Interviewer: The target is a bacterial protein of the nitrogen regulatory P-II family, and the stretch shown may be one domain of it. The binder is a nanobody, a small single-domain antibody fragment of 117 residues.
Target sequence: MTLPKHPRTLLVIIAEAALEKSLARDVRRLGAHGYTVYDVRGAGHSGIREGSWEADRSIEMKVICEAEVADRIAAHVLAEYGANFGLSLFFAAVDVLRPGKY
Starting design: QVQLVESGGGLVQPGGSLRLSCAASRSISDAVLLGWYRQAPGKERESVASHFSGGFLYYADSVKGRFTISRDNAKNTVYLQMNSLKPEDTAVYYCTTLRRGSTPASWGQGTQVTVSS

Folding the sequences together gives this model.
Amino acid sequence: MTLPKHPRTLLVIIAEAALEKSLARDVRRLGAHGYTVYDVRGAGHSGIREGSWEADRSIEMKVICEAEVADRIAAHVLAEYGANFGLSLFFAAVDVLRPGKY
Amino acid sequence: QVQLVESGGGLVQPGGSLRLSCAASRSISDAVLLGWYRQAPGKERESVASHFSGGFLYYADSVKGRFTISRDNAKNTVYLQMNSLKPEDTAVYYCTTLRRGSTPASWGQGTQVTVSS
């Protein structure tokens, strides 16, 4: 039989590791119930920084929440950090089994 | 592109009040974010207050209960009412808006607020 699924939004924020504490504070203050963060490596259109491993460190933060909450977080993050930091944000539709947790 | 012009800054004594205004060149009714930020000398720019689409309001802990963000869609203007001002509130205050479609946020040139006795 089919498991009961509830739609939610997954917001993914890839950012410089220096932003981790700020992003964690922001997502909680803007209505997220939780988040997951881990270190990542990659390259993209913004290029790869040379010379310092700390300047090259990136994190990926995942937030599962209601669509309106995800939009608020994304808007805030783009406005607060978008001009001065490397950022990637994207959204995915997901299903969750425990809707009260997201 | 949206042009933003801040006004209402100035010199005020501790405990005083100021009301900042931000006039937008285009409608603000469909903005996903309307915000006030500030930057003190030698410090990073920080969010002060934000008005999101859907009506959610955000305030930094340092200003909560003292500052109020509001908007007037008919005048394309966003406001920041600043009460019980403290020397720590001294900064250049910037207005910002982010419209749907995720271009970089638009920013004003800023207005200076100085709180000094």
């Amino acid at each position: 039989m089919t498991l009961p699924k509830h739609p939610r939004t997954l917001l993914v924020i890839i950012a410089e590791a220096a932003l981790e504490k700020s992003l964690a504070r922001d997502v909680r203050r803007l209505g997220a119930h939780g988040y997951t963060v881990y270190d990542v490596r990659g390259a993209g259109h913004s290029g790869i920084r040379e010379g310092s491993w700390e300047a090259d460190r990136s994190i990926e933060m995942k937030v599962i929440c209601e669509a309106e909450v995800a939009d608020r977080i994304a808007a805030h993050v783009l406005a607060e950090y978008g001009a001065n930091f490397g950022l990637s944000l994207f959204f995915a539709a997901v299903d969750v089994l425990r809707p009260g947790k997201y | 592109q949206v042009q933003l012009v801040e006004s209402g800054g100035g010199l005020v004594q501790p405990g005083g009040s100021l009301r900042l205004s931000c006039a937008a060149s285009r409608s603000i009714s469909d903005a996903v974010l309307l915000g006030w930020y500030r930057q003190a000398p030698g410090k990073e720019r920080e969010s002060v207050a934000s008005h999101f689409s859907g009506g959610f309001l955000y305030y930094a802990d340092s200003v909560k209960g003292r500052f109020t963000i509001s908007r007037d869609n008919a005048k394309n203007t966003v406001y920041l009412q600043m009460n019980s001002l403290k020397p720590e509130d001294t900064a250049v205050y910037y207005c910002t808006t982010l419209r749907r479609g995720s271009t970089p946020a638009s920013w004003g040139q800023g207005t200076q607020v100085t709180v000094s006795s």
Where on the target does the nanobody sit, and what holds it there?

Designer: Mostly on helices. The site includes the target's Arg29, Leu30, Glu68, Asp71, Arg72, Ala75, His76, Leu78, Ala79 and Glu80, with Ala83 in a loop beside them. It mixes greasy patches with charged residues. Structures and outcomes alike are computed here, not measured in a lab, so whether any of these designs really binds is unknown.

In the modelled starting complex, the binder's second variable loop, CDR2, does much of the work. Phe52 lies against the target's Leu30, Arg72 and His76, Phe56 covers Leu30 and Arg72, and Tyr58 contacts Arg29 and Leu30 and hydrogen-bonds to Arg29. From CDR1, Leu33 rests on Ala75. From CDR3, Leu98 meets Ala75 and Leu78, while Ala105 meets Ala79. Two framework residues help: Tyr37 hydrogen-bonds to Glu80, and Asp61 forms a salt bridge with Arg29. Residues are numbered straight along each chain, not by an antibody scheme.

Interviewer: The first round makes one substitution in CDR2, Phe56Arg. Assuming that variant were built, would it beat the working design at binding the target?

Designer: Probably not; the prediction is that it falls short, so the starting design stays the working design. Phe56 offers a flat, greasy ring to the target's Leu30 and Arg72. The model has no reliable placement for the arginine, so its new contacts can't be read. A likely reason for the loss is charge: arginine brings a positive group towards Arg72, which is positive too.

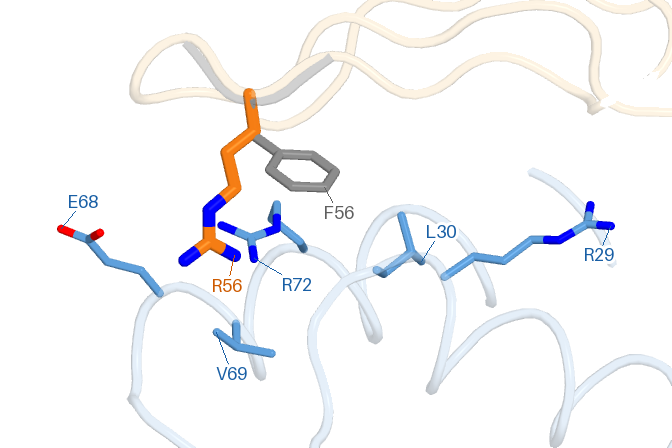
Phe56Arg beside the target's Arg29, Leu30, Glu68, Val69 and Arg72, with the old side chain in gray, the new one in orange and the target's residues in blue. Here and below, any dashes link polar atoms that lie close in one sampled model; a bond that most other predictions lack is treated as absent in the text.

Interviewer: The next round pairs Val32Asn in CDR1 with Tyr58Gln in CDR2. Does this variant bind the target less well than the working design?

Designer: Yes, less well, by prediction, and it isn't carried forward. Val32 has only a marginal contact with the target's Ala75, whereas Tyr58 both covers Leu30 and hydrogen-bonds to Arg29. Neither new side chain is placed with any certainty. Glutamine is polar but lacks tyrosine's aromatic ring, which may weaken the cover over Leu30. Because the two substitutions arrive together, the loss can't be pinned on either.

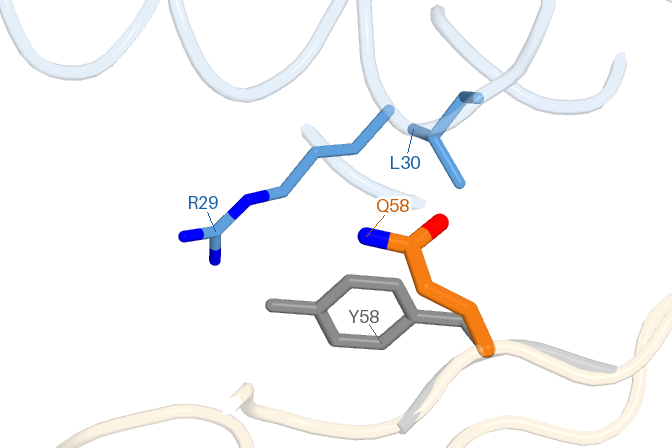
Tyr58Gln beside the target's Arg29 and Leu30.

Interviewer: Now two CDR2 positions change together, Phe52His and Tyr58Ile. In which direction does the pair push binding?

Designer: Downward, according to the model, so the working design is unchanged. Phe52 starts out against the target's Leu30, Arg72 and His76, and Tyr58 against Arg29 and Leu30. The variant's own contacts are too uncertain to describe. One plausible cost is that isoleucine has no polar group with which to replace tyrosine's hydrogen bond to Arg29. How much each substitution contributes remains open.

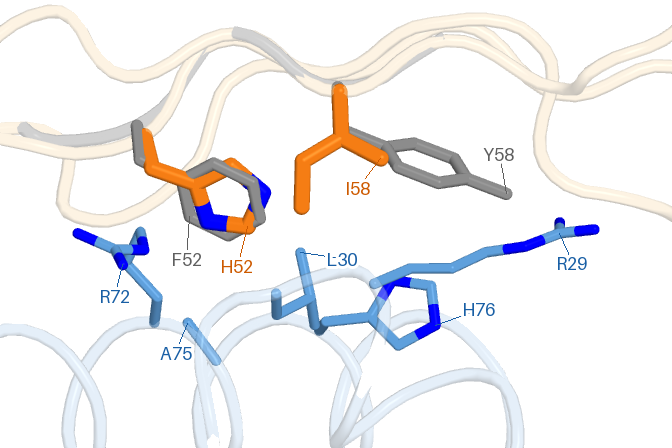
Phe52His and Tyr58Ile beside the target's Arg29, Leu30, Arg72, Ala75 and His76.

Interviewer: Position 52 again, this time alone and still greasy: Phe52Leu. Is it tolerated without loss of affinity?

Designer: No, affinity is predicted to be lost, and the working design stands. Phenylalanine's ring spans the target's Leu30, Arg72 and His76. Leucine keeps the greasy character but is smaller and not aromatic, so it probably covers that patch less well. That is only an inference, since the model doesn't settle on a pose for the variant.

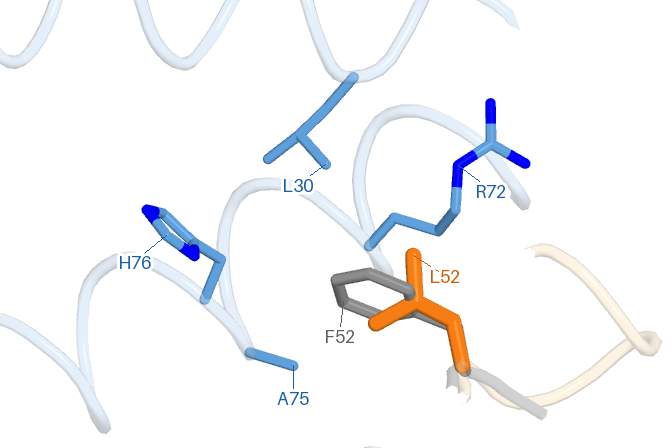
Phe52Leu beside the target's Leu30, Arg72, Ala75 and His76.

Interviewer: Then Phe52His by itself, without the change at 58. Pick the right word for its binding: stronger or weaker?

Designer: Weaker, in the prediction, so it is set aside. This round isolates half of the earlier pair: histidine at 52 is enough to cost binding without any help from isoleucine at 58. Histidine has a ring, but a smaller and more polar one than the phenylalanine that lies over Leu30, Arg72 and His76, and that may suit the greasy part of the patch poorly. Again, the new contacts can't be trusted.

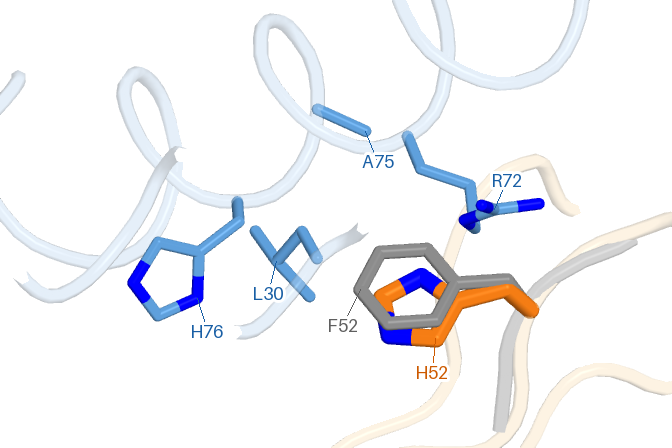
Phe52His beside the target's Leu30, Arg72, Ala75 and His76.

Interviewer: The next variant combines Phe56Asn in CDR2 with Leu98Ile in CDR3. If it were built, would it beat the working design?

Designer: Probably not; it is expected to fall short, and the working design is kept. Phe56 covers the target's Leu30 and Arg72, while Leu98 touches Ala75 and Leu78. Asparagine is small and polar, a doubtful partner for Leu30. Isoleucine is as greasy as leucine but differently branched. The model gives no dependable view of either new side chain, and the round can't separate their effects.

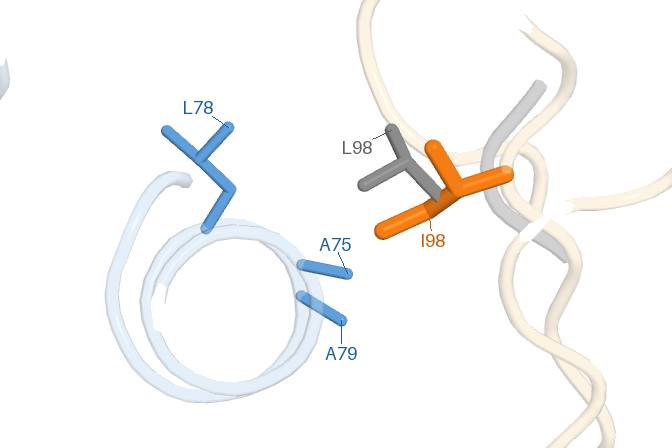
Leu98Ile beside the target's Ala75, Leu78 and Ala79.

Interviewer: On to CDR1 and a larger greasy residue, Leu33Phe. Does this one bind less well than the working design?

Designer: Yes, less well, as far as the model can tell, so leucine stays at 33. Leu33 rests on the target's Ala75, a very small residue. Phenylalanine is just as greasy but bulkier, so there may not be room for it. The contacts can't confirm that, because the variant's pose is uncertain.

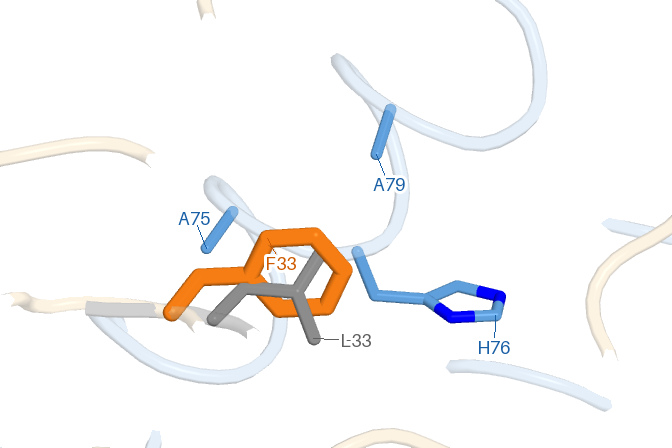
Leu33Phe beside the target's Ala75, His76 and Ala79.

Interviewer: Back to position 58 in CDR2, now with a negative charge: Tyr58Asp. Which way does it push binding?

Designer: Upward, by prediction, and this variant becomes the working design. Tyr58 contacts the target's Arg29 and Leu30 and hydrogen-bonds to Arg29. Asp58 still reaches both residues, but now forms a salt bridge with Arg29. Opposite charges attract, so aspartate is probably the better match for that arginine, even without tyrosine's ring.

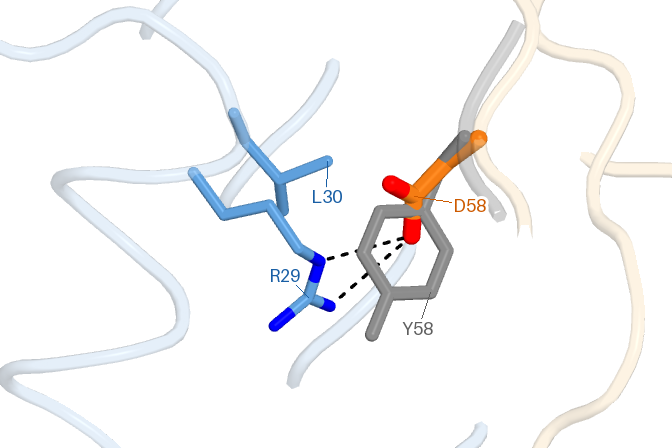
Tyr58Asp beside the target's Arg29 and Leu30.

Interviewer: With Asp58 in place, the next substitution is in CDR3: Ala105Val. Is it tolerated without loss of affinity?

Designer: Yes, and predicted affinity even improves, by a large margin. The variant is the new working design. Ala105 touches only the target's Ala79, whereas Val105 meets both Leu78 and Ala79. Valine is larger and still greasy, so the likeliest explanation is that it covers more of this apolar spot.

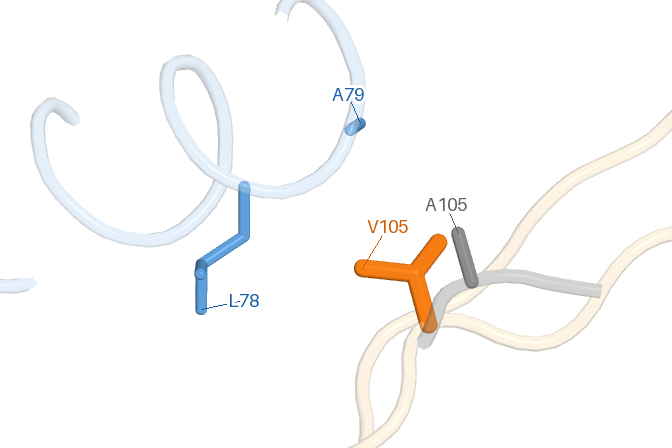
Ala105Val beside the target's Leu78 and Ala79.

Interviewer: Close by in CDR3 comes a subtle one, Thr103Ser. Stronger or weaker?

Designer: Neither; the two are predicted to be about equal, and the working design stays as it is. Thr103 has no steady contact with the target, and nor does Ser103. Exchanging one small polar residue for another, away from the partner, gives little reason to expect a change.

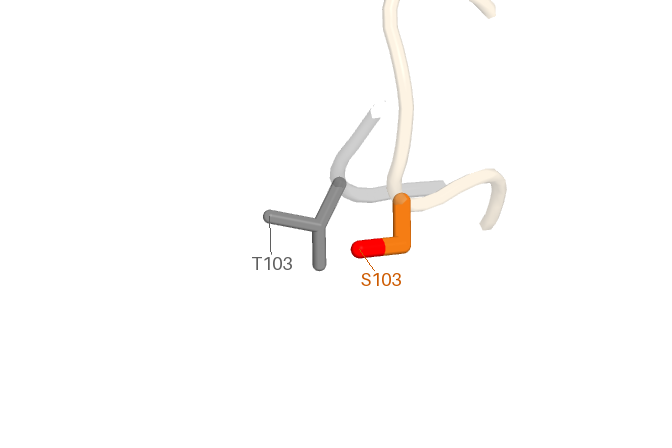
Thr103Ser in CDR3, with no target residue close enough to be drawn.

Interviewer: And its neighbor, Ser102Glu, which adds a negative charge? Would that variant beat the working design if it were built?

Designer: Probably not; the model has them about even, so the substitution isn't carried forward. Neither Ser102 nor Glu102 keeps a steady contact with the target. The added charge seems to find no partner there, which fits the flat result.

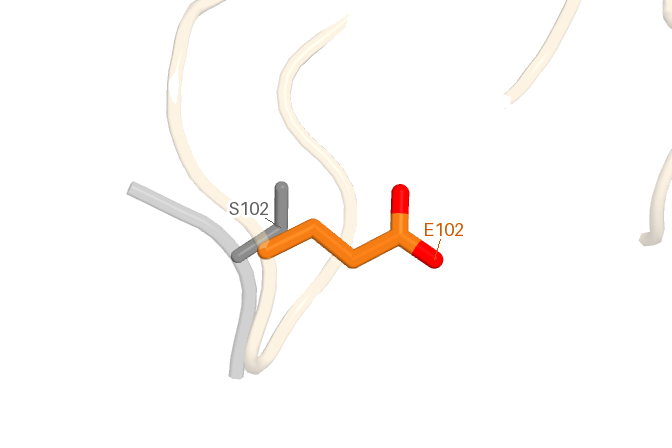
Ser102Glu in CDR3, with no target residue close enough to be drawn.

Interviewer: Position 58 once more, with the charge reversed: Asp58Arg. Does it bind less well than the working design?

Designer: Yes, far less well in the prediction, so Asp58 stays. Asp58 holds a salt bridge with the target's Arg29 and touches Leu30. In the variant the whole binder is posed differently, and Arg58 instead pairs with the target's Asp71 and lies against Phe91. Two positive side chains repel, which probably rules out the old arrangement beside Arg29. The new salt bridge doesn't make up for the change.

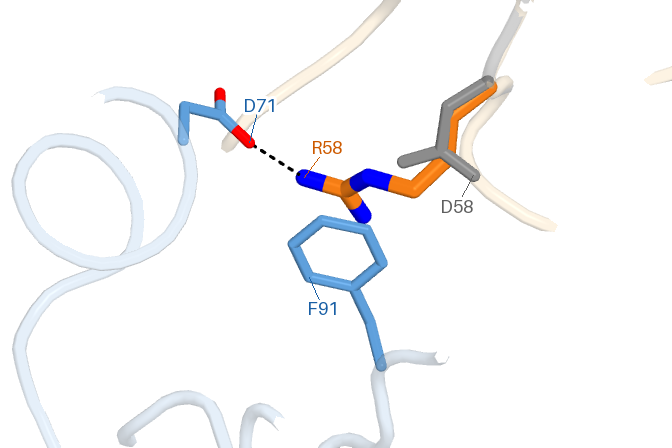
Asp58Arg beside the target's Asp71 and Phe91.

Interviewer: Ser102Glu returns, this time together with Pro104Arg, also in CDR3. Which way does the pair push binding?

Designer: Upward, the model suggests, and both substitutions enter the working design. The contacts don't explain why: neither position has a steady contact with the target, before or after. Ser102Glu alone comes out about even, so the gain depends on Pro104Arg, either by itself or in combination with Glu102. Pro104Arg hasn't been tried alone, so that question stays open.

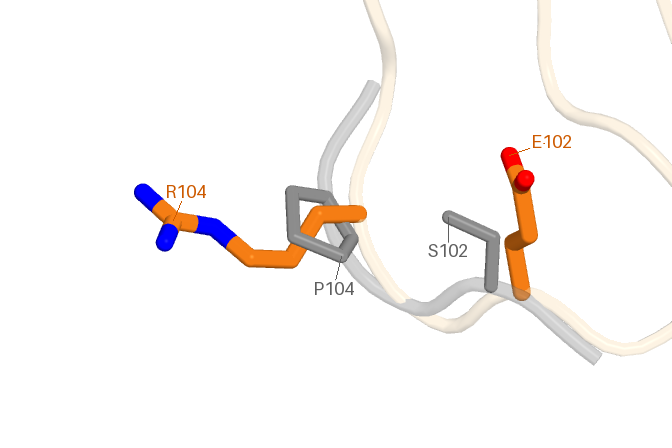
Ser102Glu and Pro104Arg in CDR3, with no target residue close enough to be drawn.

Interviewer: Now a glycine in CDR2 gains a small side chain, Gly54Ser. Is that tolerated without loss of affinity?

Designer: No, the predicted loss of affinity is large, and Gly54 is kept. On paper the serine looks useful: Gly54 only grazes the target's Glu68, while Ser54 contacts it fully and hydrogen-bonds to both Glu68 and Arg72. Elsewhere, though, Val32 loses its contact with Asp71, and Asp58 no longer lies against Arg29. Perhaps even a small side chain disturbs this tight spot, but the contacts alone don't account for so large a drop.

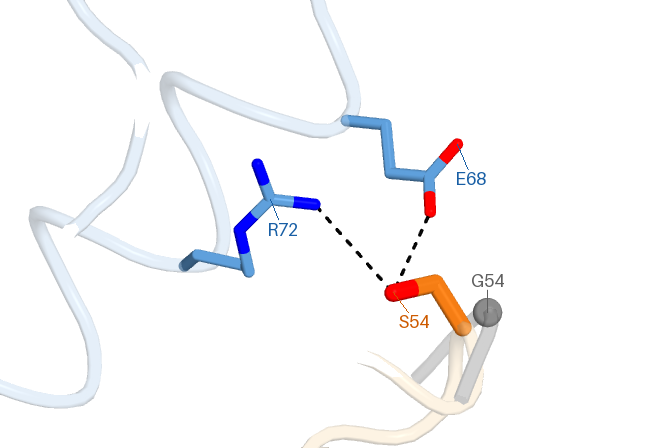
Gly54Ser beside the target's Glu68 and Arg72.

Interviewer: Two CDR2 positions become small and polar together, Phe56Thr and Asp58Ser. Stronger or weaker?

Designer: Weaker, and by a wide margin in the prediction; the working design holds. Phe56 covers Leu30 and Arg72, and Asp58 pairs with Arg29. Threonine has no aromatic ring and serine has no charge, so both kinds of contact are probably weakened. The variant's pose is too uncertain to check this, and the shares of the loss can't be divided.

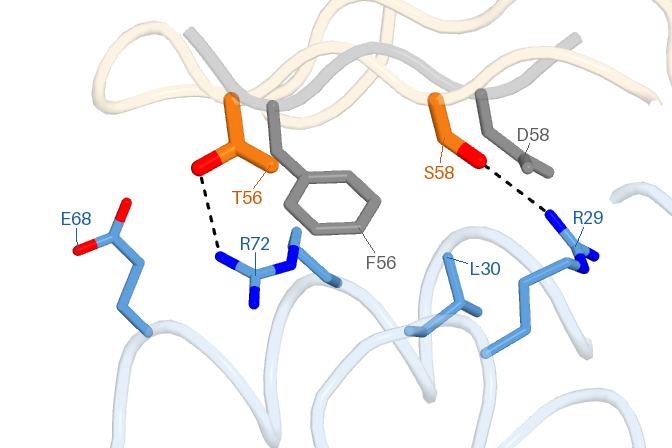
Phe56Thr and Asp58Ser beside the target's Arg29, Leu30, Glu68 and Arg72.

Interviewer: Next, Asp58Asn in CDR2 comes with Val105Leu in CDR3. Assuming it were built, would this variant beat the working design?

Designer: Probably not; it is predicted to fall short, and the working design is retained. Asn58 keeps Leu30 but loses Arg29, which fits its lack of charge. Asp61 picks up a salt bridge with Arg29, yet Tyr37 gives up its hydrogen bond to Glu80. Leu105 touches the same Leu78 and Ala79 as Val105 does, so its contacts show no benefit from the extra size. Which substitution does the harm isn't resolved.

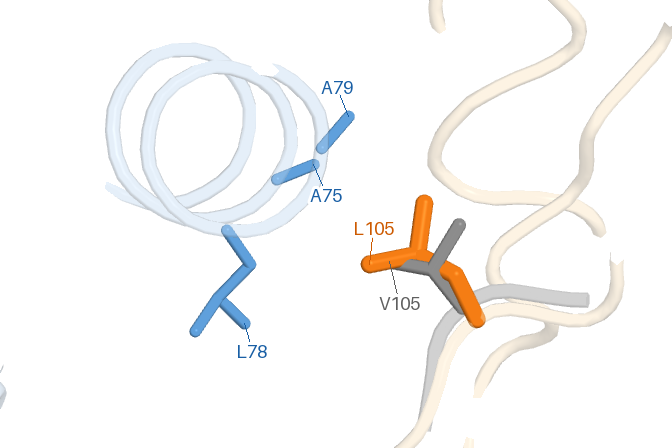
Val105Leu beside the target's Ala75, Leu78 and Ala79.

Interviewer: Another CDR2 pair, Phe56Asn and Asp58Gln. Does it bind the target less well than the working design?

Designer: Yes, less well, on the model's reckoning, so it is dropped. Asn56 still touches Arg72 but no longer reaches Leu30. Gln58 touches Leu30 and hydrogen-bonds to Arg29, but being uncharged, it can't restore the salt bridge. Both differences plausibly hurt, though the round doesn't tell them apart.

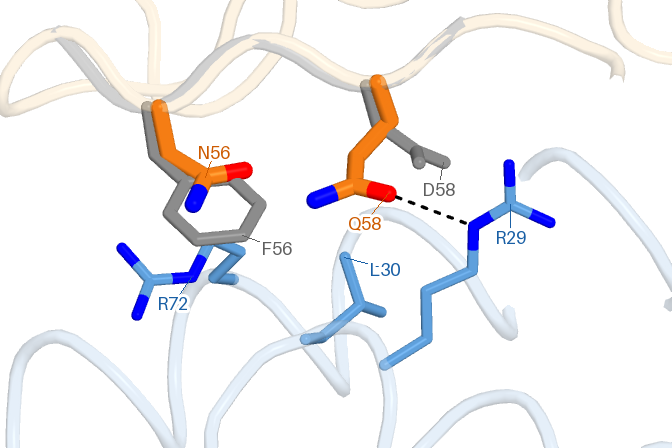
Asp58Gln and Phe56Asn beside the target's Arg29, Leu30 and Arg72.

Interviewer: Then Val32His in CDR1 joins Phe56Glu in CDR2. In which direction does that push binding?

Designer: Downward, and steeply, in the prediction; the working design is unchanged. Val32 touches the target's Asp71 and Ala75, and Phe56 covers Leu30 and Arg72. The variant adopts a different pose, in which His32 lies against Glu80 and Tyr81 and hydrogen-bonds to Glu80, while Glu56 forms a salt bridge with Arg25. Both new residues are polar, so the greasy cover they replace is probably missed. The pair can't be split.

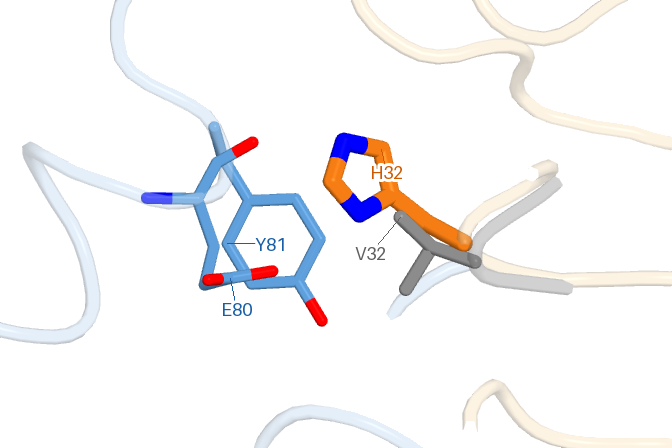
Val32His beside the target's Glu80 and Tyr81.

Interviewer: Which design is the overall best, then, and how does it compare with the start?

Designer: It is the one carrying Tyr58Asp, Ala105Val, Ser102Glu and Pro104Arg, and it is predicted to bind far better than the starting design. Its modelled interface is a confident one.
Final design: QVQLVESGGGLVQPGGSLRLSCAASRSISDAVLLGWYRQAPGKERESVASHFSGGFLDYADSVKGRFTISRDNAKNTVYLQMNSLKPEDTAVYYCTTLRRGETRVSWGQGTQVTVSS

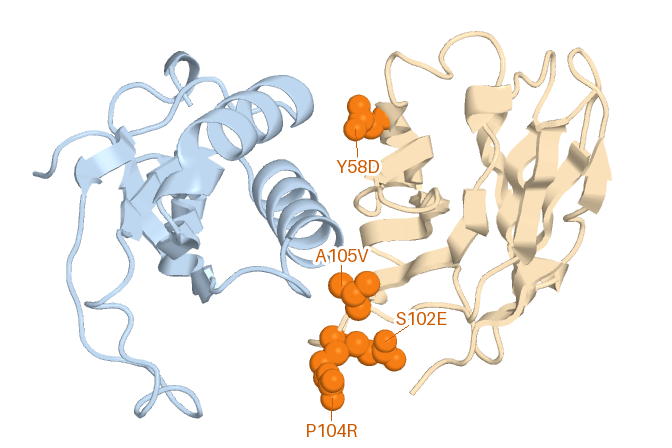
The whole final complex, with the target in pale blue, the binder in pale orange and the side chains that differ from the start as orange spheres.

Interviewer: What does this target want from a binder?

Designer: The predictions favor a greasy core with one well-placed negative charge. Position 52 wants phenylalanine over the target's Leu30, Arg72 and His76; leucine and histidine each do worse there alone. Position 56 also favors phenylalanine. Arginine alone is worse, and asparagine, threonine and glutamate appear only in losing pairs, so the case against those three is less certain.

At 58, aspartate suits the target's Arg29. It does better than tyrosine, and arginine is a large step back. The uncharged alternatives all lose too, but always alongside another substitution.

Around the target's Ala75, Leu78 and Ala79, moderate greasy residues are favored: leucine at 33, where phenylalanine does worse, and valine at 105, where alanine does worse. Leucine at 98 is worth keeping, though its one replacement is tested only in a pair. Tyr37, never varied, keeps its hydrogen bond to Glu80 in the final model.

What to avoid is a positive charge at 56 or 58, and any side chain at 54 without good reason, since even serine is costly there despite its new hydrogen bonds. Counting contacts isn't enough. The gain from Glu102 and Arg104 together makes the same point from the other side, because it comes without any steady contact with the target, and its cause remains unknown.